The target was a carrier domain-containing protein from Actinomycetes. Its binding site was a largely helical surface, with a hydrophobic patch bordered by mostly acidic residues.

Target sequence: MRDITGVYGMNGAEQTAADVSGRLLDVLTEHLRGVPADVDWDTVALADLGLDSMAAIELVITIEDTFGVQFRDELLVRETFATFASLESAVREMARPQ

Starting minibinder, 63 residues: SPREAVEREYQALFRTVRDELRPTVHYVRASGASEEIRRALAEKEVEFNRWVAELSRAIEALQ

Backbone model:
């Protein structure tokens, strides 16, 4: 039996989008430690929350495990880790069903 | 271009370090990391920063 999310266009896109955003936010707040509850994810630079180059590598490993994906080399650039939106876009691209 | 070459080197280093660290990160998560293991991870991070700085200097010297 195919699962309900992947069967012939039923809610699949909406569920996939909600799963990525919420799950990625959980990963970020757990990884960065001490993220303010009132942070504006639309505008904050992740570097200002403590995401330096080393934290980004650990975050990549965590995301790959969490989402069952692997970052392609072209996504391993500084721009990918600049904001929540850029990171989310990268994760959605890698998680997209074919 | 020289800028594109520098970006490519950072991508390769990022990928290499990610792959090297992955088994350690998995072990820490599976074992419920102790302070000793956390310190070992921190020492690996210092080594990575040293390698990145050395690579950057080497690339600049190739001009």
């Amino acid at each position: 039996m195919r699962d309900i999310t992947g069967v012939y266009g039923m809610n699949g896109a909406e569920q996939t989008a909600a799963d990525v955003s919420g799950r990625l936010l959980d990963v970020l707040t757990e990884h960065l430690r001490g993220v303010p509850a009132d942070v504006d994810w639309d505008t904050v630079a992740l570097a200002d929350l403590g995401l330096d180059s080393m934290a980004a590598i650990e975050l990549v490993i965590t995301i790959e495990d969490t989402f069952g994906v692997q970052f392609r080399d072209e996504l391993l650039v500084r721009e990918t880790f600049a904001t929540f939106a850029s990171l989310e876009s990268a994760v959605r691209e890698m998680a997209r069903p074919q | 271009s020289p800028r594109e070459a520098v970006e490519r080197e950072y991508q390769a280093l990022f990928r290499t370090v990610r792959d090297e660290l992955r088994p350690t990160v998995h072990y820490v998560r599976a074992s419920g990391a102790s302070e000793e293991i956390r310190r070992a991870l921190a020492e690996k991070e210092v080594e990575f920063n040293r390698w990145v700085a050395e690579l950057s200097r080497a690339i600049e010297a190739l001009q």

The binder's first helix ran across target I57, V60, I61 and L76, while its second helix met target M54. Nothing was measured in the laboratory: every structure and every effect of a mutation was a computational prediction. Each step was compared with the parent sequence, meaning the best design up to that point. Residues belong to the binder unless identified as the target's.

## Step 1: R15→L/R22→Q

The R15→L/R22→Q variant was predicted to associate less readily than the parent sequence. On the first helix, R15 had formed a salt bridge with target D73, while R22 had paired with target E64 and rested against target I61. The variant could not be placed reliably. Losing two positive charges beside acidic residues probably hurt, although the mutations were not separated.

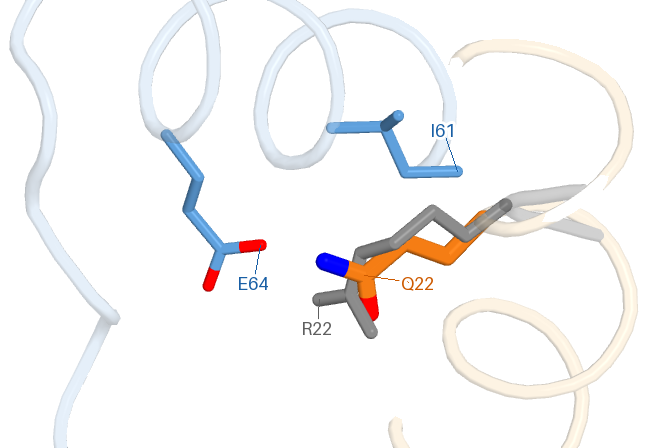
R22→Q near target I61 and E64, with the old side chain in gray, the new one in orange and target residues in blue. These views use one predicted model apiece and draw its polar contacts as dashes; only those that persist from model to model count as bonds in the text.

## Step 2: F14→W/L21→R

Modeling suggested that, upon F14→W/L21→R, the binder lost affinity. On the first helix, F14 had nestled among target A56, I57, V60, L76 and F81, and L21 had grazed target M54, I57 and I61. No dependable arrangement emerged. The larger ring, the charge near hydrophobic residues, or both may have been responsible.

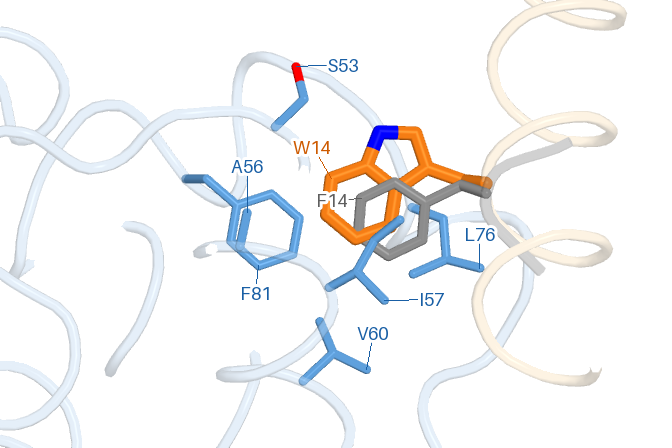
F14→W among target A56, I57, V60, L76 and F81.

## Step 3: R15→Y

R15→Y was flagged in the prediction as probably looser than the parent sequence. Its binding geometry was uncertain, but a neutral tyrosine cannot reproduce arginine's salt bridge to target D73.

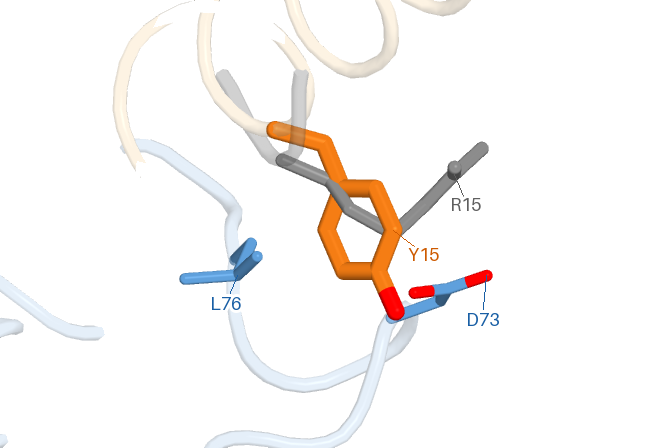
R15→Y beside target D73 and L76.

## Step 4: E45→A

With E45→A, the target was expected to be held about equally tightly. On the second helix, E45 had touched target M54 while lying near the like charge of target E58. Alanine kept the former contact, and N49 gained hydrogen bonds to target D52 and the backbone of target S53. Relieving the repulsion was apparently insufficient, and the mutation was not kept.

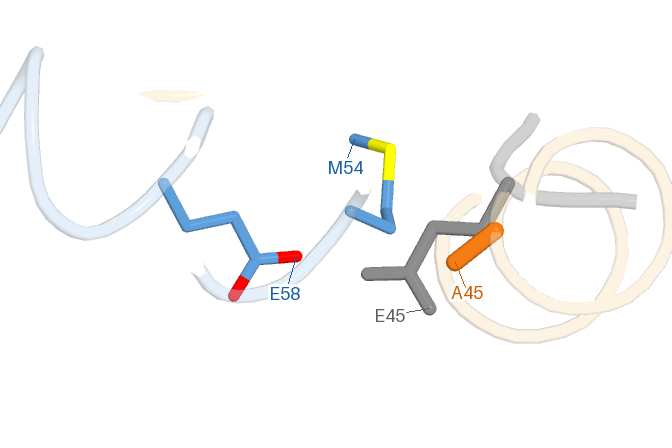
E45→A beside target M54 and E58.

## Step 5: L21→I

The computed binding outcome for L21→I was a large loss. Leucine had only brushed target M54, I57 and I61, and the variant had no reliable placement, so the contacts did not explain the size of the effect. Isoleucine's branch near the backbone may have disturbed the helix or its packing.

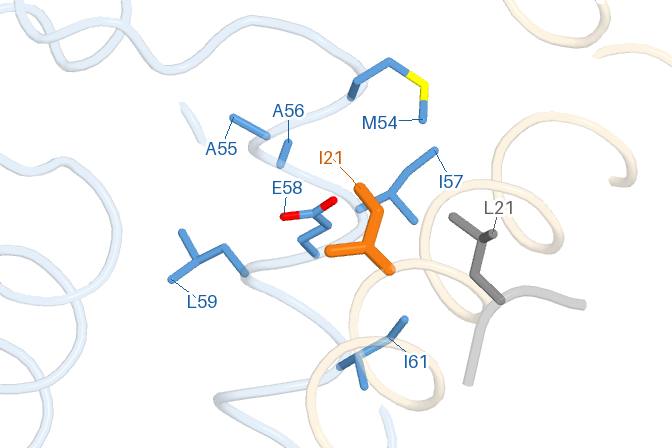
L21→I, superimposed on the parent's pose, near target M54, I57 and I61.

## Step 6: F14→I

The F14→I variant was predicted to engage the target less readily than its parent. Its contacts could not be assigned, but the shorter, branched side chain probably could not fill the hydrophobic pocket that phenylalanine had occupied.

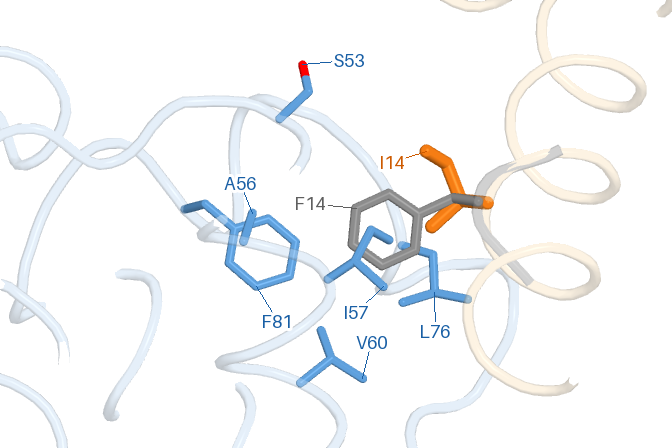
F14→I among target A56, I57, V60, L76 and F81.

## Step 7: F14→L

Modeling indicated that F14→L lowered affinity. The complex was again poorly defined. Because leucine is hydrophobic and well suited to helices, the result suggested that the pocket favored phenylalanine's size and flat shape.

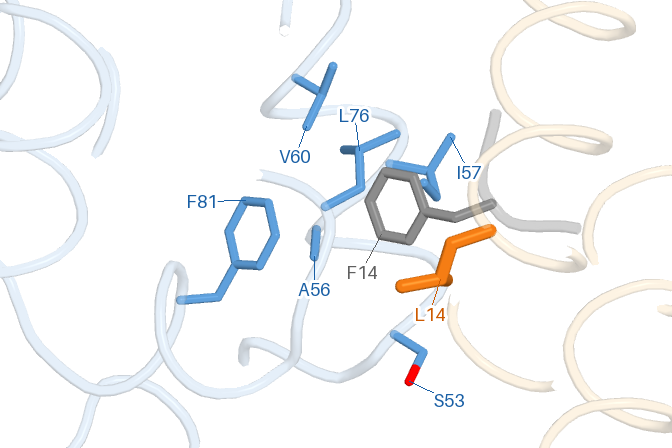
F14→L among target A56, I57, V60, L76 and F81.

## Step 8: V17→Y

V17→Y was modeled as a looser binder than the parent sequence. This first-helix valine had lain against target I57. The variant gave no trustworthy geometry, and tyrosine may have been too bulky for the available space.

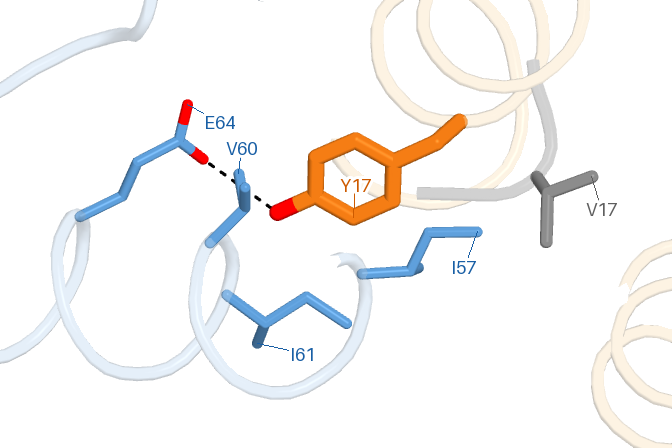
V17→Y near target I57, V60, I61 and E64.

## Step 9: Y10→V/F14→I

With Y10→V/F14→I, the target was expected to be held far more weakly. Y10, one turn from the pocket-filling F14, had made only glancing contact with target R78, and the new contacts were uncertain. F14→I alone had cost less, suggesting that Y10 contributed, at least once the phenylalanine was gone.

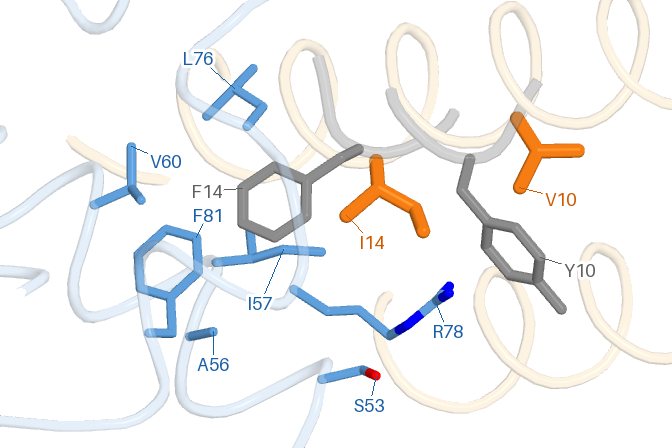
Y10→V/F14→I, superimposed on the parent's pose, near target I57, V60, L76, R78 and F81.

## Step 10: F14→Q

For F14→Q, the predicted result was a large loss of binding. No clear binding mode emerged. Polar glutamine fared worse than isoleucine or leucine, plausibly because it gave up hydrophobicity as well as the ring's shape.

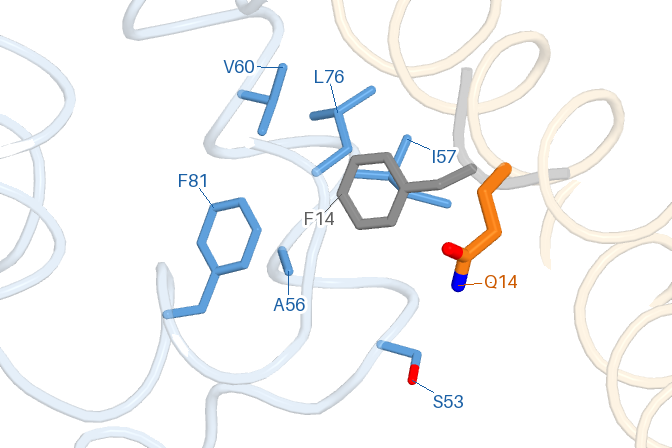
F14→Q, superimposed on the parent's pose, among target A56, I57, V60, L76 and F81.

## Step 11: R15→F

The R15→F variant was computed to associate less readily than the parent sequence. Like the other variants lacking R15, it could not be positioned with confidence, consistent with a role for the salt bridge to target D73.

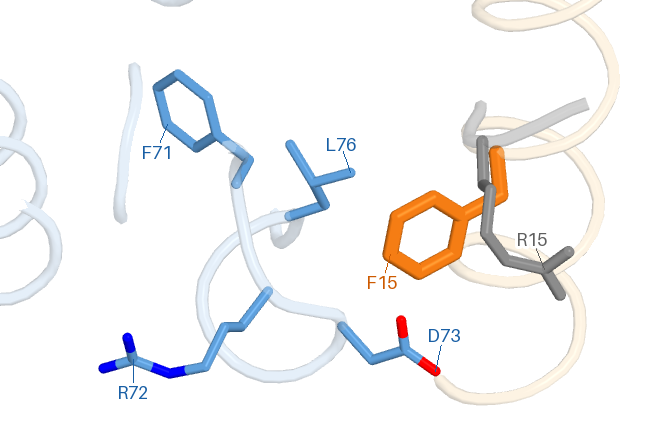
R15→F near target F71, R72, D73 and L76.

## Step 12: V52→M

Modeling suggested that, upon V52→M, the binder gained greatly in affinity. On the second helix, valine had made no consistent target contact, whereas the longer, flexible methionine reached target S53. N49 also settled against target D52, hydrogen bonding to it and to the backbone of target S53. Those N49 contacts had appeared without benefit in step 4, so methionine's own packing probably mattered. This variant became the parent sequence.

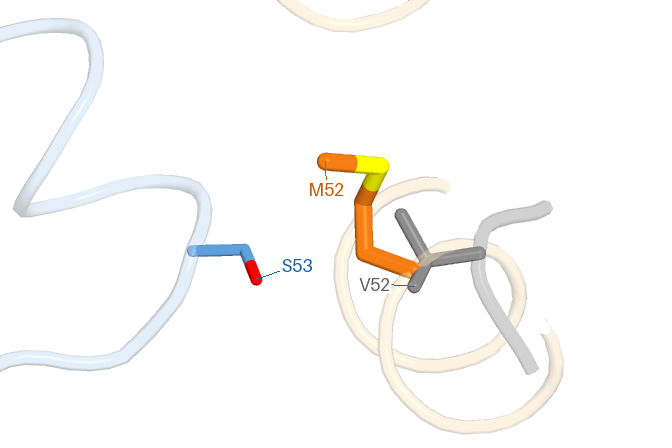
V52→M beside target S53, with the previous binder superimposed on the new pose.

## Step 13: V25→P/E45→Y

V25→P/E45→Y was flagged by the modeling as probably much looser than its parent. Y45 kept contact with target M54 and added packing and a hydrogen bond with target E58. On the first helix, however, P25 lost valine's contact with target I61. R22 also came off that residue, and H26 and R29 lost hydrogen bonds to target D65 and T62, respectively. Proline plausibly distorted the helix, although neither mutation was tested alone.

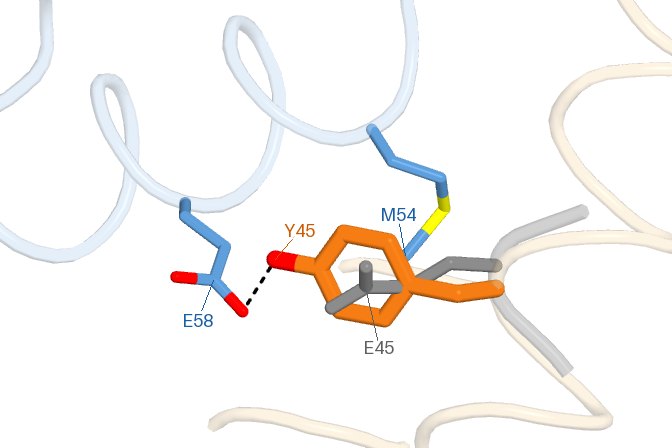
E45→Y beside target M54 and E58.

## Step 14: E7→I/H26→R

With E7→I/H26→R, the target was expected to be held more tightly. E7, initially paired with target R78, had no stable contact in the current parent, and I7 only skimmed target V77. Farther along the first helix, R26 replaced histidine's hydrogen bond and packing at target D65 with a salt bridge. Y10 and Q11 gained packing on target L76, Q11 also met target D73, and R3 no longer lay near the like charge of target R78. Either mutation could have helped, and both were carried forward.

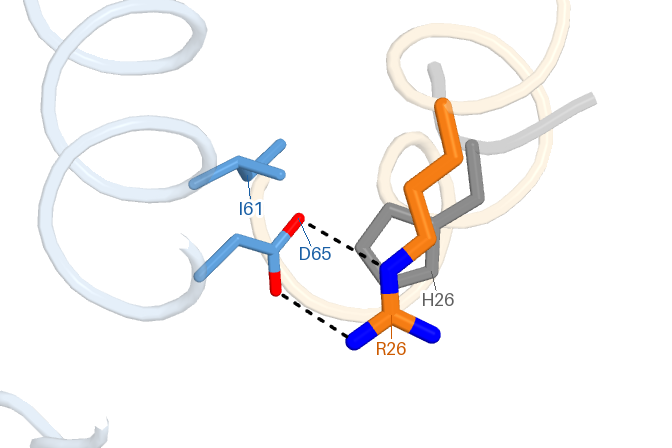
H26→R near target I61 and D65.

## Step 15: R22→I

Relative to the parent sequence, the computed binding outcome for R22→I was a loss. Isoleucine retained contact with target I61 and added target M54, I57 and E58, but forfeited the salt bridge to target E64. Q11, F14 and R18 also lost packing on target D73, A56 and V60, respectively. The charge pair may have helped keep the first helix aligned.

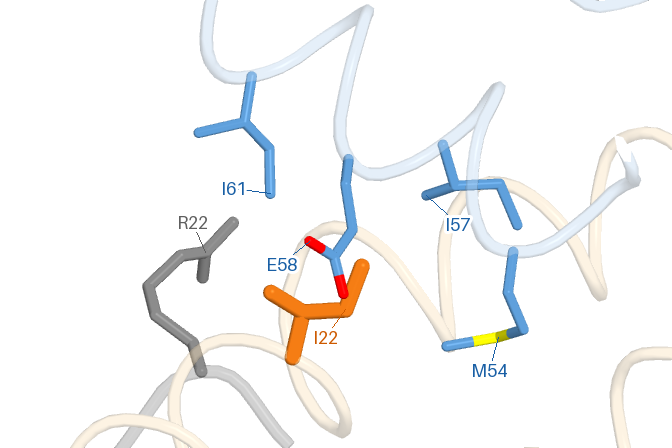
R22→I near target M54, I57, E58 and I61, with the previous binder superimposed on the new pose.

## Step 16: E45→R

The E45→R variant was predicted to associate more readily than its parent. Arginine preserved the packing on target M54 and formed salt bridges with target D52 and E58. R29 switched its salt bridge from target D65 to target E30, and Y10 lost contact with target L76. Since alanine had made little difference in an earlier background, the benefit probably came from adding a complementary charge. The mutation was retained.

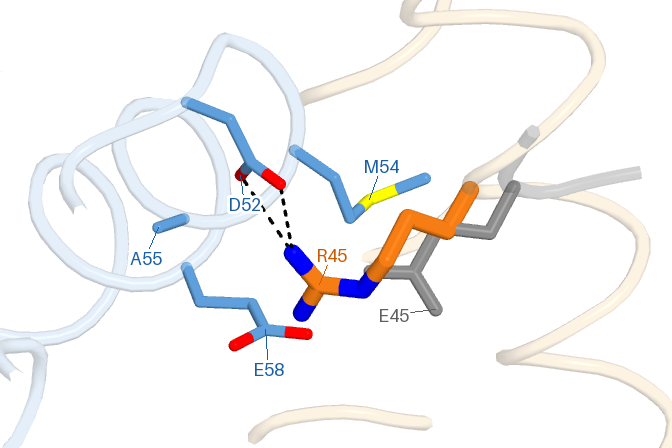
E45→R near target D52, M54 and E58.

## Step 17: R45→L

Modeling indicated that R45→L sharply reduced affinity. Leucine lay against target M54, I57 and E58, but both salt bridges disappeared. R29 returned from target E30 to target D65, while Q11 and L21 lost packing on target L76 and M54, respectively. Added packing apparently could not replace charge pairing, and R45 was kept.

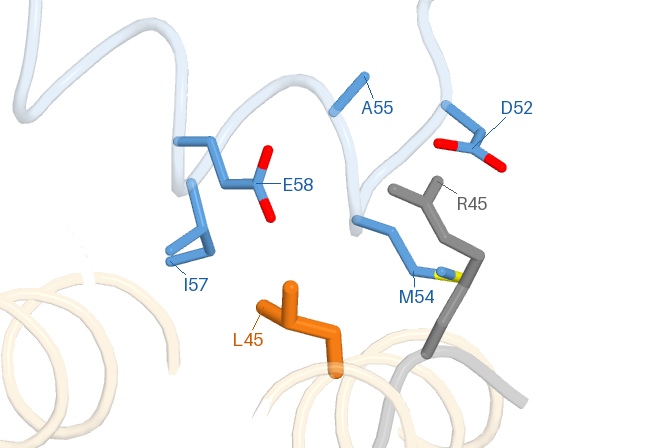
R45→L near target D52, M54, I57 and E58.

## The final design and the target's preferences

The best design came from step 16 and carried E7→I/H26→R/E45→R/V52→M. It had a confidently modeled interface and was predicted to bind far better than the starting sequence.

Final sequence: SPREAVIREYQALFRTVRDELRPTVRYVRASGASEEIRRALAEKRVEFNRWMAELSRAIEALQ

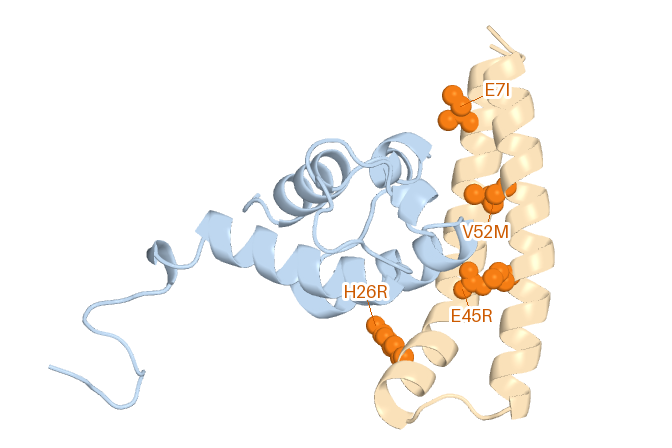
The final complex, with the target in pale blue, the binder in pale orange and side chains differing from the start as orange spheres.

The predictions favored a closely fitted hydrophobic center. This meant phenylalanine at position 14 in the pocket formed by target A56, I57, V60, L76 and F81, supported by valine at 17 and leucine at 21. On the second helix, they favored methionine at 52 reaching target S53, alongside contacts from F48 and N49, which were never varied.

Around that center, they favored arginines facing acidic residues: R15 with target D73, R22 and the untested R18 with target E64, and R45 with target D52 and E58. R26 fitted this pattern at target D65, although it was tested only together with I7. The models argued against trading R15, R22 or R45 for hydrophobic residues, even where packing was added. They also disfavored aliphatic or polar replacements for F14, a bulky ring at 17, branching near the backbone at 21 and, probably, proline within the first helix.